Design review of an antibody Fv against a bacterial cysteine-rich CPCC domain-containing protein

The target is a bacterial cysteine-rich CPCC domain-containing protein, possibly a single domain of it, with this sequence: MDLYECPCCSYKNLPVRGEYFICSVCFWEDDGSNDPEHYSGPNHMTLKEAQDNFSQFGACTEDSLKSISPDAKEKYAKG

The starting Fv, with its heavy chain (HC) and light chain (LC) each numbered sequentially, is: VH: QVQLQQSGAELMKPGASVKISCKATGYPLAYVYHAWVKQRPGHGLEWIGEILQIADIRNYNEKFKGKATFTADTSSNTAYMQLSSLTSEDSAVYYCARKRHMELYLDYWGQGTTLTVSS VL: DIQMTQTTSSLSASLGDRVTISCRASQDISDELNWYQQKPDGTVKLLIYYTDNLYSGVPSRFSGSGSGTDYSLTISNLEQEDIATYFCQQAEDELLTFGGGTKLEIK

The two are predicted to dock like this:
């Protein structure tokens, strides 16, 4: 089964884009946009803000960190 | 189309356990939160908790810890709630529903499962 | 826990009426308020999220308003299919809580 790239973290763990499915690596709720300047209502931030957060501490929000498995990145290919 | 179909009504004796199913069609259940809600006359609606299978997360309302247990089966695209040590207080209609993670609304609901616990 | 109160448990109105259902939170919920419709057969549907956003497919005669602790659902031009019980739900806290419901009857 081919998995799609999460636009926030680039890990391929989404079964389809734009259906509000949750990335288990960074907890982005995928609204289908790839535009960094797009404000995502479901996530209450821009994609760029989420990408920066992921780079800084490993998730879209600090609250999500406790929900992310320590080996989440090792389960999926990165695009 | 998106649907949640629950298992049928249950008549149980006090002290027993019951497992209610919630089958999703139209989307892969594992990638979104599913909530469970209890409805009794005079008590309104109570959120029991939720499951996100892809992340192995189960969140329970403190009132239902030890009473409810959530599981799911990816191959059948079905979520389950088990209720243990049944009492008459567990007699209710139980719903499963799909939940938006950050916006915290329940956009699709199952048809409900009536549980009657009587001696 | 955030307590949600719908003080009117039952309400009767005529076809074509404008009906308002109230909901109050025990604390400020910053417009994080959703509304649901439960038909007599038990079918539940989301109507409105975040105080005033109409969910897809919901008739425009439904509208929401409010702020802080006080919120309302308004049904303009009441129709027979609107016979239902209406529940509010706060979304400020992840421990979701619901109002007690308002049963709407015709006549």
């Amino acid at each position: 089964m081919d998995l799609y790239e999460c636009p926030c973290c680039s890990y391929k763990n989404l079964p389809v884009r734009g259906e509000y499915f949750i990335c288990s690596v960074c907890f982005w709720e995928d609204d289908g946009s790839n535009d960094p300047e797009h404000y995502s209502g479901p996530n209450h931030m821009t994609l760029k803000e989420a990408q920066d957060n992921f780079s800084q501490f490993g998730a879209c929000t600090e609250d999500s960190l406790k929900s992310i498995s320590p080996d989440a990145k090792e389960k999926y290919a990165k695009g | 189309q998106v649907q949640l179909q629950q298992s049928g009504a249950e008549l149980m004796k006090p002290g027993a356990s019951v497992k209610i199913s919630c089958k999703a069609t139209g989307y892969p259940l594992a990638y979104v939160y599913h909530a469970w809600v209890k409805q009794r006359p005079g008590h309104g609606l109570e959120w029991i908790g939720e499951i996100l299978q892809i992340a192995d997360i189960r969140n329970y309302n403190e009132k239902f810890k030890g009473k409810a247990t959530f599981t799911a089966d990816t191959s059948s695209n079905t979520a389950y709630m088990q209720l243990s040590s049944l009492t008459s207080e567990d007699s209710a209609v139980y719903y499963c529903a799909r939940k938006r993670h950050m916006e915290l609304y329940l956009d699709y609901w199952g048809q409900g499962t009536t549980l009657t616990v009587s001696s | 826990d955030i307590q949600m109160t719908q003080t009117t448990s039952s309400l009767s109105a005529s076809l074509g009426d404008r009906v308002t259902i109230s909901c109050r939170a025990s604390q400020d919920i910053s417009d994080e308020l959703n509304w649901y419709q439960q038909k007599p057969d038990g079918t539940v549907k989301l109507l409105i999220y975040y105080t005033d956003n109409l969910y897809s497919g919901v008739p425009s005669r439904f509208s929401g308003s409010g702020s802080g602790t006080d919120y309302s659902l308004t049904i303009s031009n009441l129709e027979q299919e609107d016979i239902a019980t209406y529940f509010c739900q706060q979304a400020e806290d992840e421990l979701l809580t619901f109002g007690g419901g308002t049963k709407l009857e015709i006549k």

All structures and binding effects described here are computed predictions, and none has been measured.

In round 1, HC Leu52His, in CDR-H2, is predicted to weaken binding greatly. The leucine rests against target Ile22 and Phe27, two nonpolar strand residues. The histidine variant cannot be placed on the target with confidence, so there are no new contacts to compare, but a polar ring plausibly suits this greasy patch poorly. The starting Fv remains the working design.

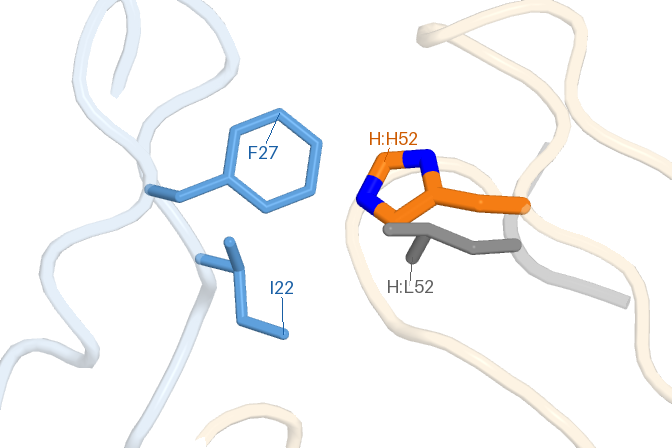
HC Leu52His beside target Ile22 and Phe27, with the old side chain in gray, the new one in orange and target residues in blue. Only one of the repeated predictions is pictured each time, with dashes for its possible hydrogen bonds; the discussion ignores those that don't recur across predictions.

Round 2 introduces HC Leu52Phe, which increases predicted affinity. Phenylalanine meets the same Ile22 and Phe27, probably covering them more fully with its broad, nonpolar ring. The gain comes even though HC Ile54 draws back from target Ser24 and HC Ala55 from Phe27. Phe52 enters the working design.

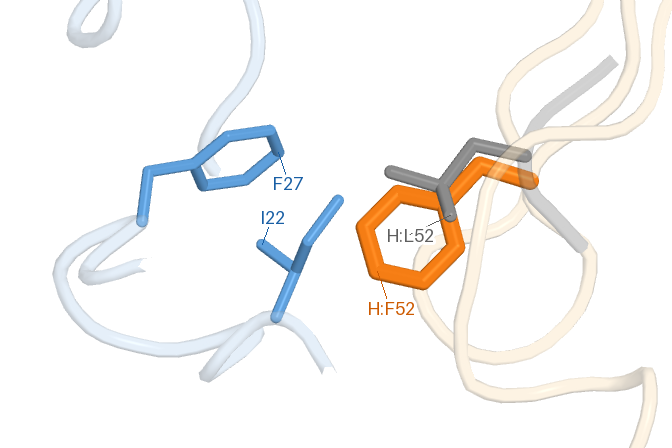
HC Leu52Phe with target Ile22 and Phe27.

The round 3 variant, HC Tyr33Arg in CDR-H1, has a far lower computed affinity than the working design. Tyr33 now shares target Ile22 and Phe27 with HC Phe52. Arginine yields no reliable model of the complex, and the likely difficulty is that a flexible, charged chain replaces a ring on a nonpolar surface. Tyr33 stays.

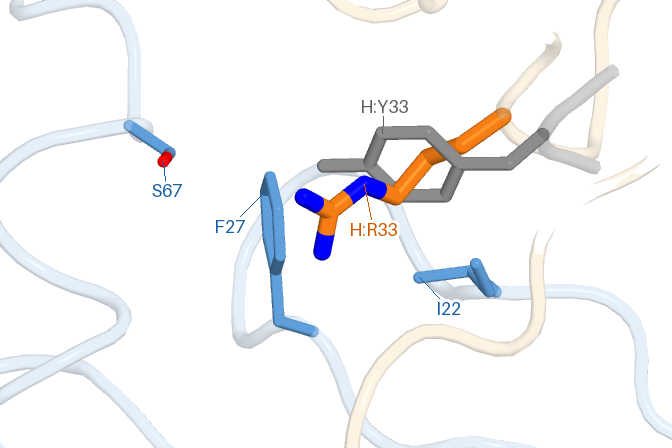
HC Tyr33Arg with target Ile22, Phe27 and Ser67.

With HC Arg100Glu in round 4, the Fv is expected to rank below the working design. This CDR-H3 arginine lies against target Tyr20 and forms a salt bridge with Glu29. Glutamate gives up both and puts a negative charge beside Glu29, while HC Met102 loses its backbone hydrogen bond to that residue. New hydrogen bonds from HC His101 to Glu29 and from HC Glu103 to target His44 apparently do not compensate, and Arg100 is kept.

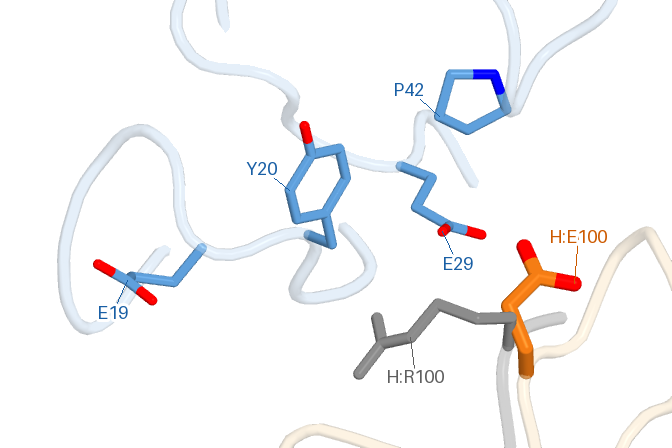
HC Arg100Glu with target Tyr20 and Glu29.

In a word, the prediction for round 5, HC Ile54Phe, is worse. The CDR-H2 isoleucine only grazes target Ser24, Lys75 and Tyr76, whereas phenylalanine settles against the loop residues Asn13, Ser24 and Tyr76. The closer contact does not explain the loss, although covering polar groups with a ring that cannot satisfy them may carry a cost. Ile54 is retained.

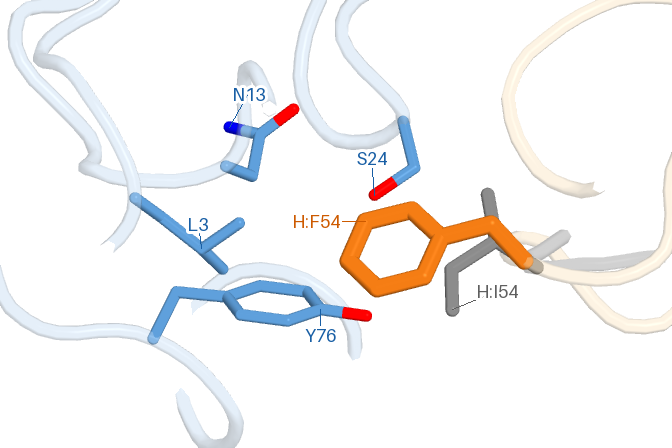
HC Ile54Phe with target Asn13, Ser24 and Tyr76.

Round 6 tests HC Tyr27Ile in CDR-H1, which weakens modelled binding. Both side chains touch target Phe21, but a branched chain may match that aromatic ring less well than tyrosine does. CDR-H3 contacts also change: HC His101 gains hydrogen bonds to target Glu29 and the Phe27 backbone, and HC Met102 loses its backbone bond to Glu29 and its contact with Pro42. The cause therefore need not be purely local. Tyr27 remains.

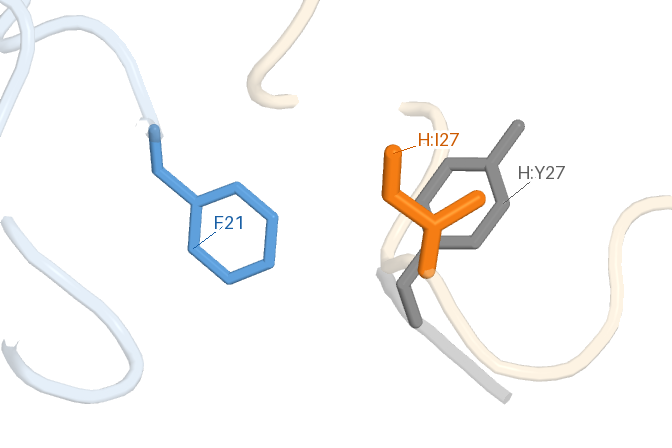
HC Tyr27Ile with target Phe21.

Introducing HC Arg100Pro in round 7 sharply decreases predicted affinity. In place of the arginine's contacts with target Tyr20 and Glu29, there is no dependable bound structure. Proline removes the charge and also restricts the backbone, which could distort CDR-H3 just ahead of its other contact residues. The mutation is dropped.

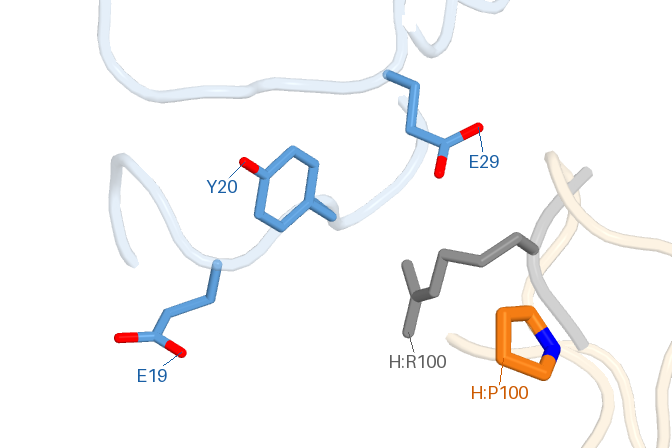
HC Arg100Pro with target Tyr20 and Glu29.

For HC Phe52Ile in round 8, computed affinity is lower than the working design's. Isoleucine holds on to target Ile22 but no longer reaches Phe27. HC Ile54 and Ala55 recover their earlier contacts with Ser24 and Phe27, and HC Met102 loses its backbone bond to Glu29. Taken together, the variants at position 52 suggest a need for a nonpolar side chain large enough to span Ile22 and Phe27. Phe52 stays.

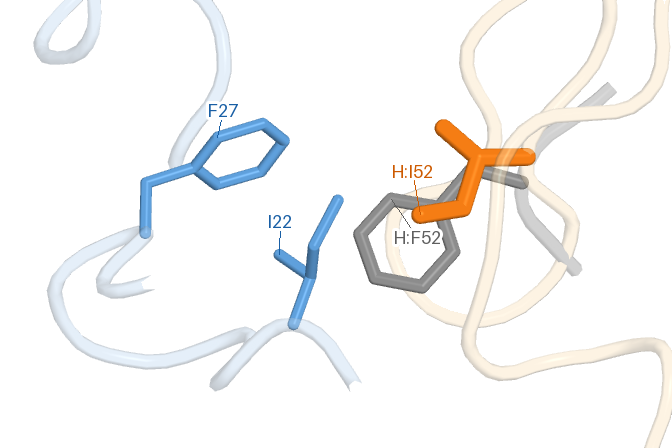
HC Phe52Ile with target Ile22 and Phe27.

Round 9 brings HC Met102Lys, which is predicted to rank above the working design. This CDR-H3 methionine lies along target Pro42, Asn43 and His44 and bonds to Glu29 through its backbone. Lysine instead sits against Glu29 and Asn43 and hydrogen bonds to Asn43 and the Phe27 backbone. Its amine probably suits this oxygen-rich site better than a thioether does. Elsewhere, HC Tyr31 picks up target Met1, and LC Glu94 comes close to the similarly charged target Asp63. Lys102 is carried forward.

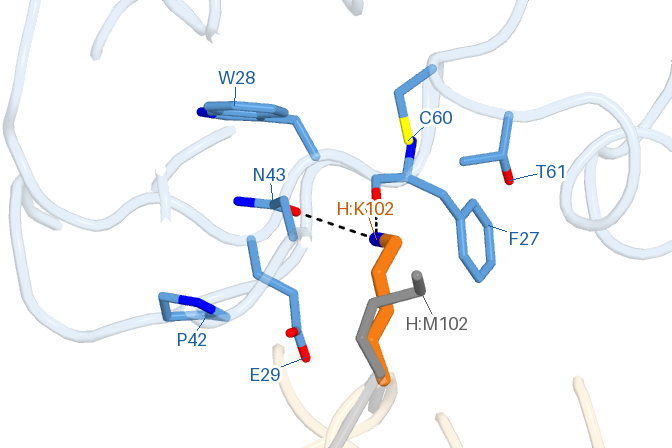
HC Met102Lys with target Phe27, Glu29, Pro42 and Asn43.

Round 10, HC Arg100Phe, comes out worse in the prediction. In the current model Arg100 touches target Tyr20 without the salt bridge to Glu29. Phenylalanine keeps that contact, and LC Glu94 is no longer close to Asp63, so the contacts offer no reason for the decline. Losing a positive charge near an acidic surface is one possibility. Arg100 is again retained.

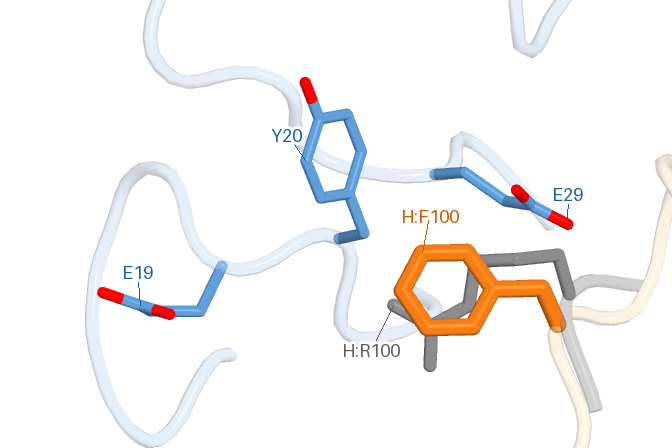
HC Arg100Phe with target Glu19, Tyr20 and Glu29.

In round 11, HC Lys102Asn leaves predicted binding about as it is. Asparagine gives up the bond to the target Phe27 backbone but hydrogen bonds to Glu29, Asn43 and the backbone of Pro42, against which it also rests. HC Glu103 ends up near the like charge of Glu29. A neutral amide appears to serve about as well as an amine, which points to hydrogen bonding more than charge at this position. The working design keeps Lys102.

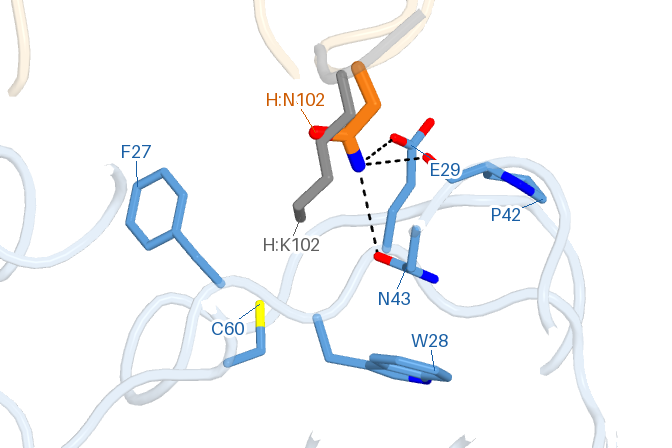
HC Lys102Asn with target Phe27, Glu29, Pro42 and Asn43.

Introducing HC Tyr33Ile in round 12 greatly decreases expected affinity. Isoleucine touches target Ile22 but loses Phe27, as it does at position 52. HC Lys102 also loses its hydrogen bonds and its contact with Glu29, while HC Glu103 gains a contact with His44. Since both charged and aliphatic replacements fare badly, the tyrosine ring seems to matter, perhaps in supporting CDR-H3 as well as covering Phe27. Tyr33 is kept.

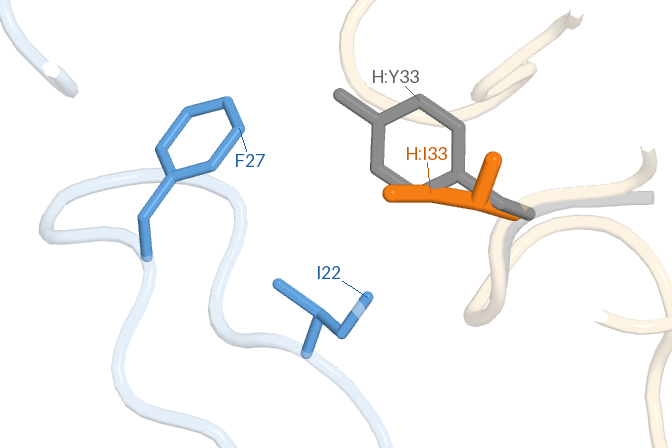
HC Tyr33Ile with target Ile22 and Phe27.

The HC Arg100Leu variant of round 13 has lower modelled affinity than the working design. Leucine lies against target Tyr20 just as arginine does, and no other contact changes to account for the result. Every replacement tried here removes the positive charge, so a longer-range attraction to target Glu19 and Glu29 is a reasonable but unproven explanation. Arg100 remains.

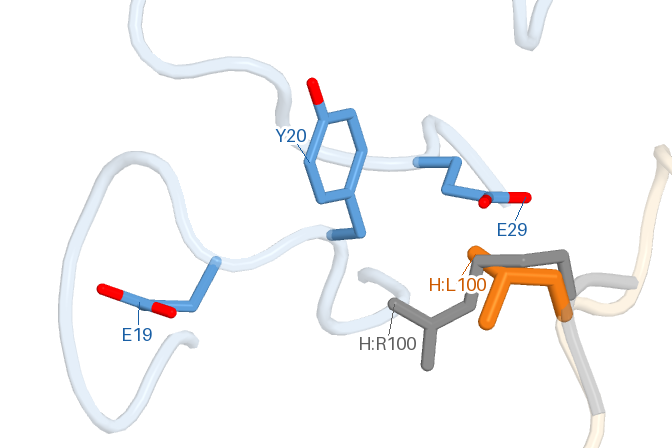
HC Arg100Leu with target Glu19, Tyr20 and Glu29.

With HC Tyr31Asn in round 14, the Fv is predicted to rank far below the working design. This CDR-H1 tyrosine touches target Met1, Pro15 and Phe21, and its backbone hydrogen bonds to the backbone of Ile22. Asparagine preserves all but the Met1 contact, and LC Glu94 is no longer near Asp63. These changes hardly explain so large a drop, but a small amide presumably buries much less of Pro15 and Phe21 than a ring does. Tyr31 stays.

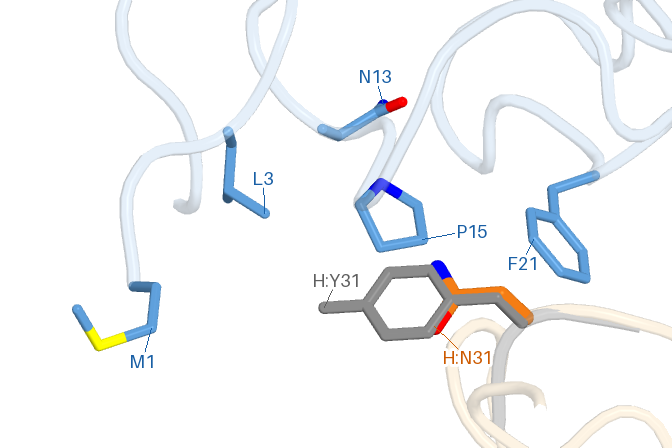
HC Tyr31Asn with target Met1, Pro15 and Phe21.

The computed verdict on round 15, HC Pro28Leu in CDR-H1, is better. Both residues sit against target Pro15 and Phe21, while HC Tyr31 lets go of Met1 and HC Arg100 of Tyr20. No new partner accounts for the gain, so leucine may simply fill the nonpolar space more completely or let the loop settle more favorably. Leu28 joins the working design.

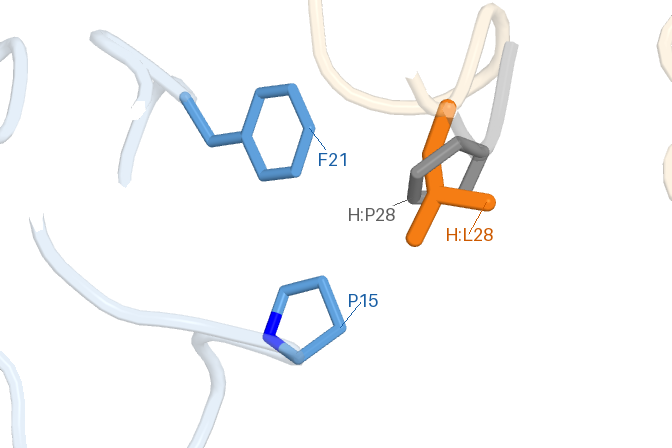
HC Pro28Leu with target Pro15 and Phe21.

In round 16, HC Leu28Gly is predicted to weaken binding severely. Glycine loses target Pro15 and only brushes Phe21, and it probably loosens the loop too. This suggests that leucine's advantage comes from its nonpolar bulk, since merely avoiding proline is not enough. Leu28 is retained.

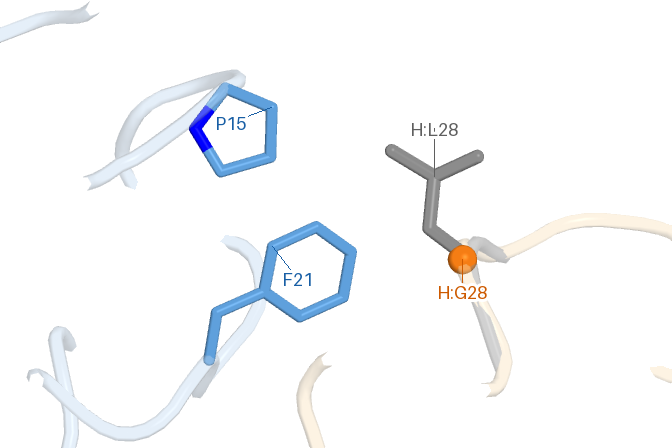
HC Leu28Gly with target Pro15 and Phe21.

The best design overall carries HC Pro28Leu, Leu52Phe and Met102Lys with an unchanged LC, and it is predicted to bind far better than the starting Fv, with a confidently modelled interface: VH: QVQLQQSGAELMKPGASVKISCKATGYLLAYVYHAWVKQRPGHGLEWIGEIFQIADIRNYNEKFKGKATFTADTSSNTAYMQLSSLTSEDSAVYYCARKRHKELYLDYWGQGTTLTVSS VL: DIQMTQTTSSLSASLGDRVTISCRASQDISDELNWYQQKPDGTVKLLIYYTDNLYSGVPSRFSGSGSGTDYSLTISNLEQEDIATYFCQQAEDELLTFGGGTKLEIK

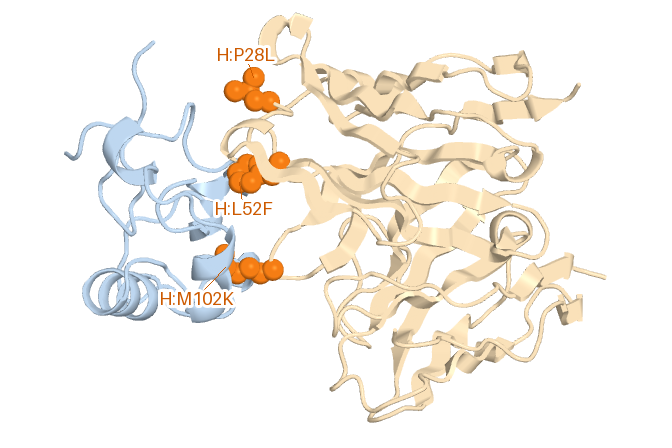
The whole final complex, with the target in pale blue, the Fv in pale orange and side chains that differ from the start as orange spheres.

The predictions favor a binder that covers two nonpolar patches on this target, both through the HC. Target Pro15 and Phe21 take large side chains from CDR-H1, with tyrosine at 27 and 31 and leucine at 28, alongside the untested Val32. The Tyr31 backbone also bonds to that of target Ile22. The second patch, Ile22 and Phe27, favors aromatic rings that reach both residues, namely HC Tyr33 and Phe52, joined by the untested His101.

Beside these patches, target Glu29, Asn43 and nearby backbone groups favor a hydrogen-bonding side chain at HC 102. Lysine, which also forms a salt bridge with Glu29 in the final model, and asparagine do about equally well. Arginine is preferred at HC 100 over everything tried, although it makes no direct contact in the final model. LC Glu94 sits between an attraction to target Lys66 and a repulsion from Asp63, and its value is untested.

The predictions argue against shrinking the side chains on either patch, against swapping them for polar ones such as Asn31, Arg33 or His52 in the HC, and against acidic, nonpolar or proline replacements at HC 100. They also disfavor phenylalanine at HC 54, where more contact with the target's loops comes with weaker predicted binding.